The target was an exosome protein from the Asgard group, possibly a single domain of it.

Target sequence: MELDYLSNKNKTFRLKEITFSCSVHSTEDLKKVKTAILHLIPENLRENAETESTKMTGHAGNPIHLLELTVSKKKILNDVLAHLAKKMEEFDKEFLYRTLDNRISKDNLLYFRVNKQDAFNEVLRIENEDNAIRVIIKFIVYKSEPNQIRNALEEYGIIKKG

Starting minibinder: NSVEEEAKEFLKNMIDDYYENGDDEDLSPEAEAIIALIYKLVKTYPLSEEEIDLMIQMLFFVLDGEVTEEELEEYKKILKEIEKAN

Folding the sequences together gives this model.
């Protein structure tokens, strides 16, 4: 077996999917929250994007909707990542870099939040409050190396060492 | 549970996920054949960790569409040699 070929070409992770998820409370306009989510993907993908809506019950028994958009095709994933990298300000990329260890689950999920109102206005800002759009990035990783996800995120341009 | 068993389960889960969720119409018939051959081998033979690691590497490139036709032919040759050795 000629192992030299394979040792020169190595890939230890893949980007599997990106999910945008947001609760819509009864006092909010569902169409506006959907628009805010759609602004997180490139314009040319928005007409064909299908959001899923799940009806739920909140703490006080009030109705809420969970609105989710999942992208999983490789070409679309690359375009969405590039859009996020382009829209995200340097300060927020540095903030994600500094807080990254608190945002990665043991299942190789990276999550962060973006402000709903800003997203509706086509501005991408990291949000620390719970009433936000959650961005969930899933990686498939084999024989994890230290900083493997961090290095991938830097290469994609969504985090930056300050 | 051994390191080999974990690697085998990881490989199987990648393939199961592809067949269940990743019906990507952009993959060539040659790429699909590689996935099918890997699936057959992982189900049929006791594979070494090295053989499983190699197949996982192949799948990472194949599933992301990062392979040439020449590379797919080389993968097929390697997988057939593994089949003969088992």
């Amino acid at each position: 077996m000629e192992l030299d070929y394979l040792s020169n070409k190595n890939k230890t992770f893949r980007l599997k999917e990106i999910t945008f998820s947001c609760s819509v409370h009864s006092t909010e306009d569902l169409k506006k929250v959907k628009t805010a989510i759609l602004h997180l993907i490139p314009e040319n993908l928005r007409e064909n994007a299908e959001t899923e809506s799940t009806k739920m019950t909140g703490h006080a028994g009030n109705p809420i909707h969970l609105l989710e958009l999942t992208v999983s095709k490789k070409k679309i994933l690359n375009d969405v990542l590039a859009h996020l990298a382009k829209k995200m300000e340097e300060f927020d990329k540095e903030f994600l870099y500094r807080t990254l260890d608190n945002r990665i689950s043991k299942d190789n999920l990276l999550y962060f939040r973006v402000n709903k109102q800003d997203a509706f206005n086509e501005v991408l800002r990291i949000e620390n409050e719970d009433n936000a759009i959650r961005v969930i990035i899933k990686f498939i990783v084999y024989k994890s190396e230290p900083n493997q996800i961090r290095n991938a995120l830097e290469e994609y341009g969504i985090i930056k060492k300050g | 549970n051994s390191v080999e068993e974990e690697a085998k389960e990881f490989l199987k889960n990648m393939i199961d996920d592809y067949y269940e969720n990743g019906d990507d119409e952009d993959l060539s018939p040659e790429a699909e054949a590689i996935i099918a051959l890997i699936y057959k081998l992982v189900k049929t033979y006791p594979l070494s960790e090295e053989e499983i690691d190699l197949m996982i590497q192949m799948l990472f490139f194949v599933l992301d569409g990062e392979v040439t036709e020449e590379e797919l032919e080389e993968y097929k040759k390697i997988l057939k040699e593994i089949e003969k050795a088992n």

All structures and binding effects described here came from computation, not from measurement.

Trial 1 made F61Y, D64Q and Y75D in the starting design, the first parent. F61 had rested against target K9, N10 and K11, D64 had formed salt bridges with target K11, R14 and K74, and Y75 had touched target L6. The variant ranked worse. Y61 kept only K9, Q64 made no salt bridges, and D75 hydrogen-bonded to target Y5. Binder Q57 also lost its hydrogen bonds. Removing an acid from among three basic side chains probably contributed.

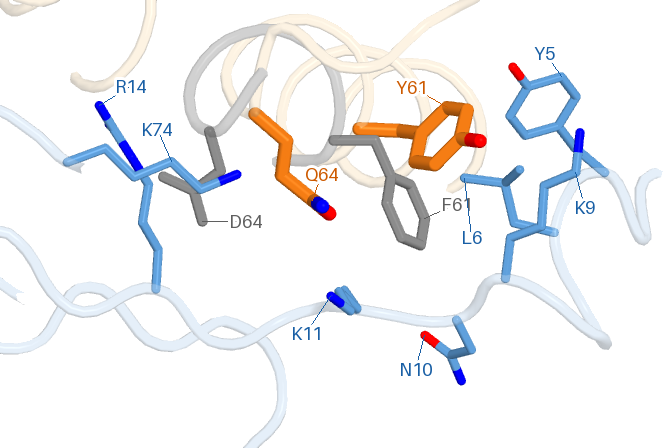
D64Q and F61Y near target K9, N10, K11, R14 and K74, with old side chains gray, new ones orange and target residues blue. The close-ups each come from a single predicted structure, whose polar contacts are dashed; the description keeps to bonds found in a majority of the models.

Trial 2 combined E49I and D64E. E49 had paired with target K143, and D64 with its three basic partners. Predicted binding was reduced. I49 only grazed target Y142, while E64 kept the bridges to R14 and K74 but not to K11. Either lost ion pair could have mattered.

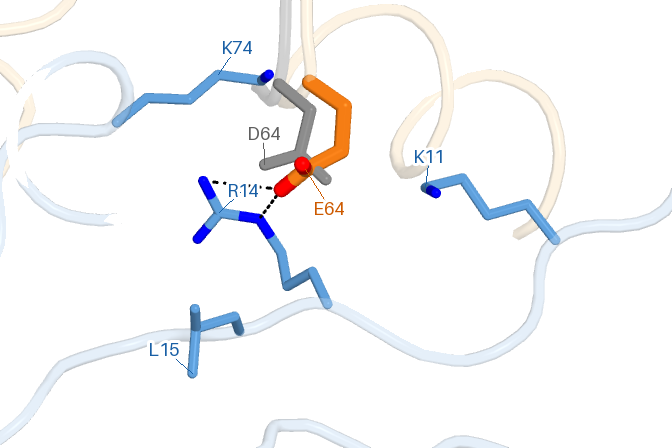
D64E with target K11, R14 and K74.

Trial 3 introduced Q57H, F60Y and L63A. Q57 had hydrogen-bonded to target N10 and the K11 backbone, F60 had nestled among target K11 to R14, I140 and Y142, and L63 had lain against R14. The result was inferior by the score. The binder took a different pose, with H57 at target L6, Y60 touching only K11 and A63 making no lasting contact. The site around F60 may have had no room for a hydroxyl.

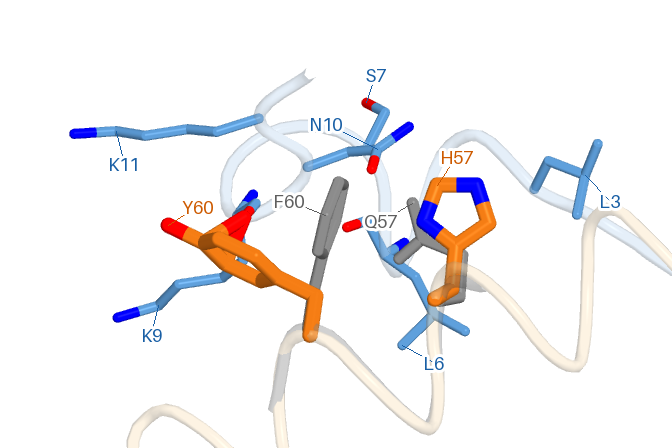
F60Y and Q57H near target L6, N10 and K11, with the old binder laid onto the new pose.

In trial 4 the substitutions were E50Y, F61D and E71I. E50 had brushed target L3, F61 had covered target K9 to K11, and E71 had paired with K9. Together they were predicted to be deleterious. All three new side chains made only glancing contacts, and binder Q57 lost its hydrogen bonds. Aspartate was perhaps too short to reach the lysines, and isoleucine could not replace an ion pair.

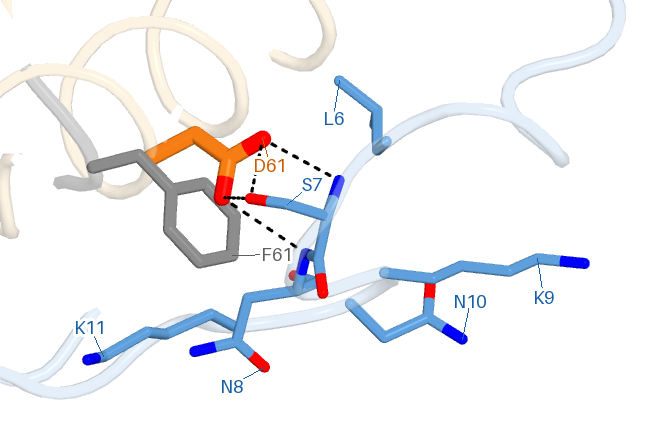
F61D beside target residues L6 to K11.

Trial 5 tested D17F, L54V and I56Y. D17 had formed a salt bridge with target K16, L54 had touched target L6, and I56 had leaned on target Y142. The variant ranked far worse. It could not be placed reliably, so its contacts offered no explanation. Charge loss at 17 and crowding at 56 were both plausible.

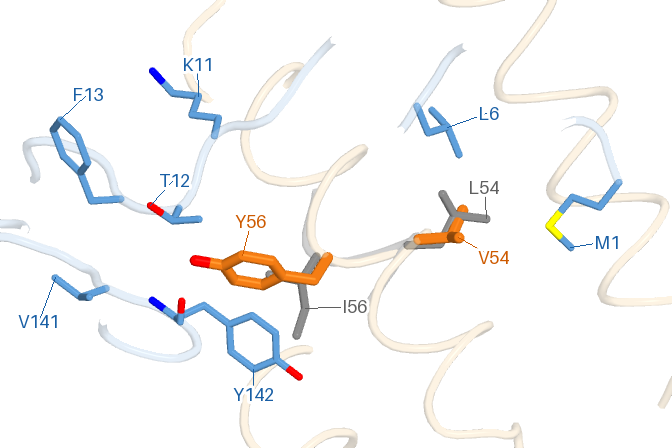
I56Y and L54V near target L6 and Y142, with the variant laid onto the parent's pose.

Trial 6 brought together F10Y, E49W and F61S. Binder F10 had sat against target I140, V141 and Y142, E49 had paired with target K143, and F61 had covered target K9 to K11. Predicted binding was sharply reduced. No dependable arrangement emerged. A hydroxyl facing a largely nonpolar patch may have been costly, as may the other two changes.

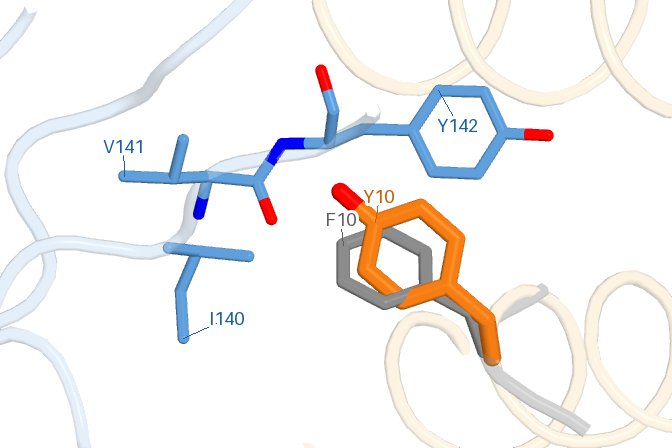
F10Y near target I140, V141 and Y142, with the variant laid onto the parent's pose.

Trial 7 made A7K, I56V and F61E. A7 and I56 had both touched target Y142, and F61 had covered target K9 to K11. This design was superior by the score and became the parent. Binder K7 and V56 still met Y142, while E61 retained contact with K11 and formed a salt bridge with K9. Elsewhere, binder M14 gained contact with target I140, but the bridges to target K143 and the hydrogen bond from Q57 to target N10 were lost. Glutamate, longer than aspartate, plausibly suited the lysine-rich loop, although its effect was not isolated.

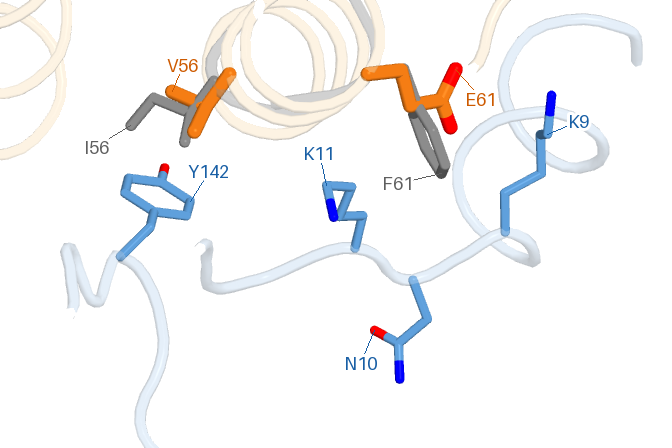
F61E and I56V with target K9, N10, K11 and Y142.

Trial 8 paired F10Y with L63T. In the new parent, F10 had touched target V141 and Y142, and L63 had lain along target R14. The pair was predicted to be strongly deleterious. As with the earlier F10Y variant, the complex was too uncertain to interpret. That recurrence cast suspicion on the hydroxyl, though threonine also offered R14 less nonpolar surface.

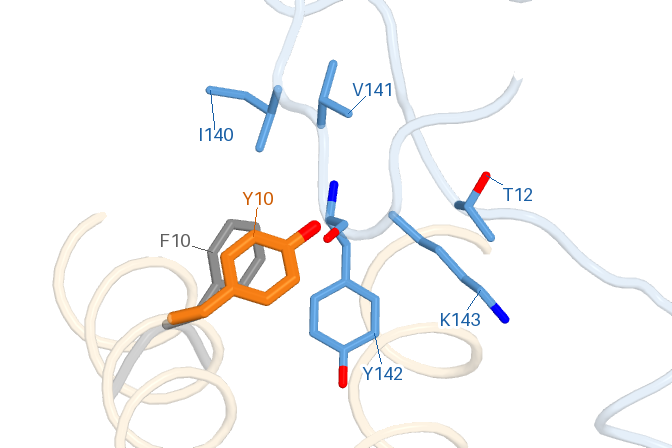
F10Y near target I140, V141 and Y142, with the variant laid onto the parent's pose.

Trial 9 tried I52W, F60S and L63E. I52 had skimmed target Y142, F60 had spanned target K11 to R14, I140 and Y142, and L63 had met R14. By the score, the variant was far inferior. It had no trustworthy binding mode. Serine presumably left the phenyl ring's site empty, and an acid near R14 did not rescue the combination.

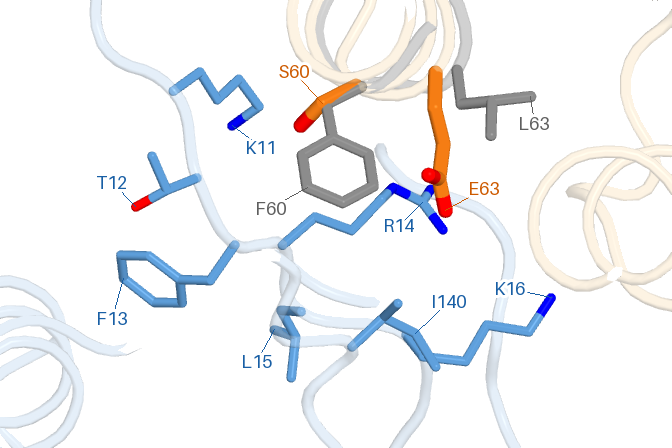
F60S and L63E near target K11 to K16 and I140, with the variant laid onto the parent's pose.

Trial 10 combined F10M, Q57M and F60Y. The two phenylalanines had shared target Y142, and Q57 had touched target K9. The design ranked much worse. In a changed pose, M10 met target T12, Y142 and K143, M57 met target Y5, and Y60 contacted only K11, hydrogen-bonding to its backbone. As in trial 3, tyrosine did not reproduce the broad packing that seemed to anchor the binder.

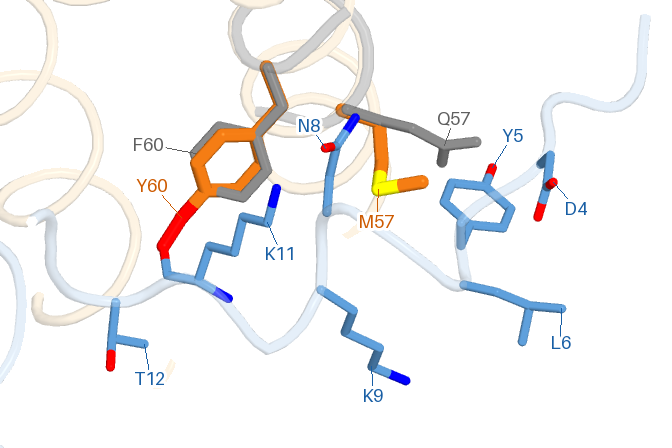
F60Y and Q57M near target Y5, K9 and K11, with the old binder laid onto the new pose.

Trial 11 introduced F10P and E25S. F10 had rested on target V141 and Y142, and E25 had hydrogen-bonded to the target K74 backbone. Predicted binding was greatly reduced. The pose shifted, P10 kept only Y142, and S25 had no stable partner. Binder F60 lost target I140 and Y142, despite new salt bridges elsewhere. Proline likely disturbed the first helix as well as removing a ring.

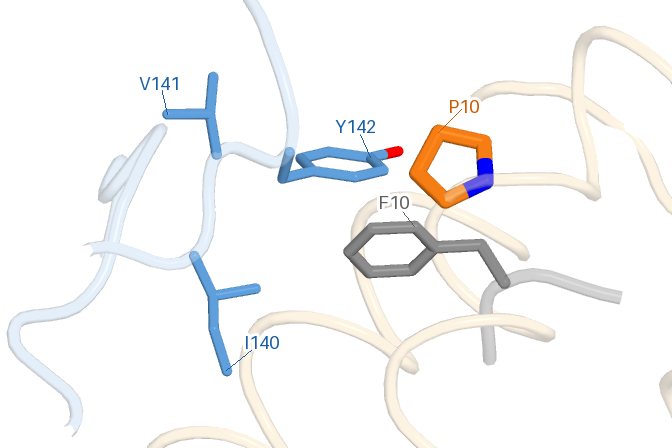
F10P with target I140, V141 and Y142.

Trial 12 made F60P and D64T. F60 had occupied its broad site, and D64 had bridged to target K11 and R14 while touching K74. These substitutions were predicted to be highly deleterious. The binder's position was left unresolved. Proline may have distorted the third helix, and threonine lacked the charge for those bridges.

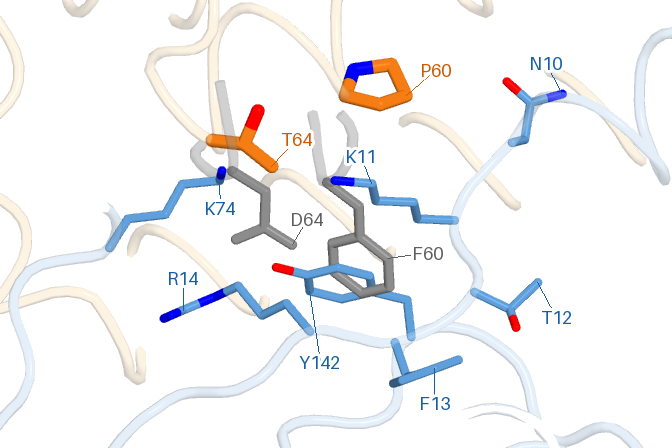
F60P and D64T near target N10 to R14, K74 and Y142.

Trial 13 tested Q57S alone. In the parent, Q57 had touched only target K9. Predicted binding was improved, and the substitution was carried forward. S57 sat against target K11 and hydrogen-bonded to its backbone. The short side chain probably presented its hydroxyl to the loop without having to order a long, flexible glutamine.

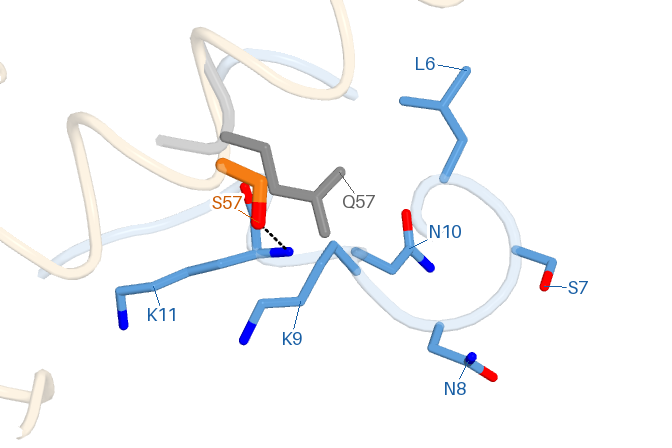
Q57S beside target residues L6 to K11.

Trial 14 paired M14Q with E25L. Binder M14 had contacted target I140, and E25 in this parent had only grazed target K73. The variant ranked better and became the parent. Q14 made less contact with I140, whereas L25 settled against target S72. That added packing may have helped, but the contacts did not clearly explain the gain.

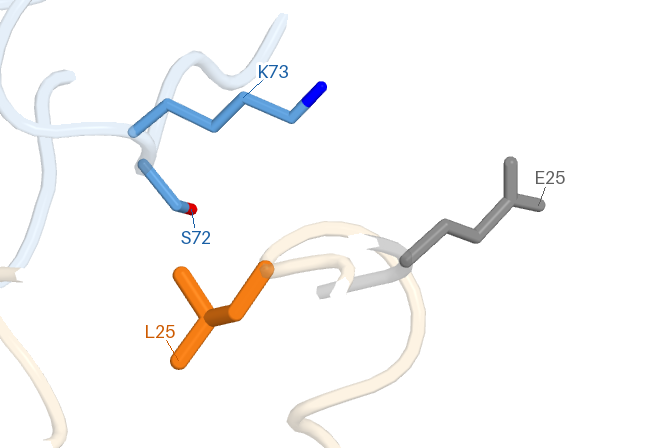
E25L near target S72 and K73, with the old binder laid onto the new pose.

Trial 15 combined F10M, Q14R and I52V. F10 had touched target V141 and Y142, while binder Q14 and I52 had brushed target I140 and Y142, respectively. The outcome was far inferior by the score. The binder adopted another pose, with M10 against target T12, Y142 and K143, and V52 without steady contact. Binder R14 hydrogen-bonded to Y142 but lay close to the target's own R14. Charge repulsion and the missing ring were both possible causes.

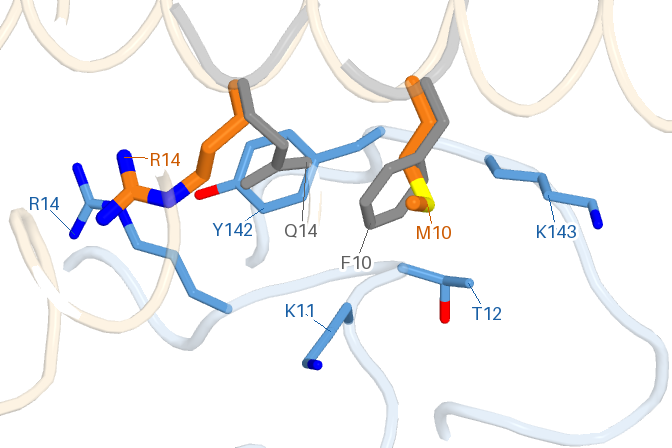
F10M and Q14R near target T12, R14, Y142 and K143, with the old binder laid onto the new pose.

The best design came from trial 14 and carried A7K, M14Q, E25L, I56V, Q57S and F61E. It ranked far better than the start, with a confidently predicted interface.

Final sequence: NSVEEEKKEFLKNQIDDYYENGDDLDLSPEAEAIIALIYKLVKTYPLSEEEIDLMVSMLFEVLDGEVTEEELEEYKKILKEIEKAN

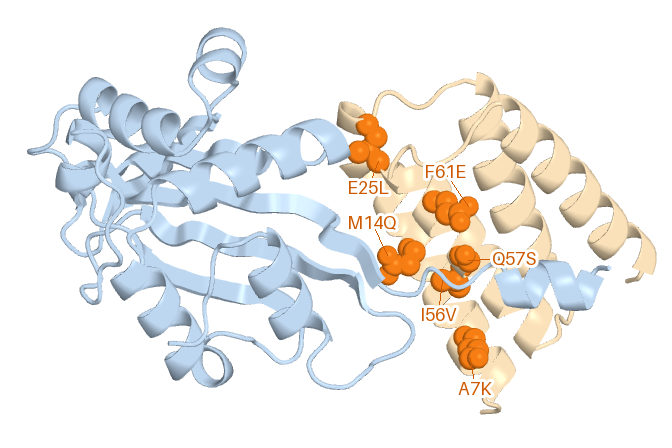
The final complex, with the target pale blue, the binder pale orange and side chains that differ from the start as orange spheres.

The predictions favored a nonpolar core flanked by acids. Binder F60 lay against target K11 to R14, I140 and Y142, supported by F10 and V56 at Y142 and L63 along R14. Binder D64 paired with target K11, R14 and K74, E61 with K9, E66 with K11, D17 with K16, D26 with K73 and D53 with K143. A small serine at 57, hydrogen-bonded to the backbone of target N10 and K11, was the only substitution favored in isolation. Leucine at 25 and glutamine at 14 were favored as a pair.

Every variant that replaced F10, F60, L63 or D64 ranked worse, even with similar side chains, although each carried other substitutions. The predictions therefore argued for keeping those residues and avoiding helix prolines, lost salt bridges around position 64, and positive charge facing target R14.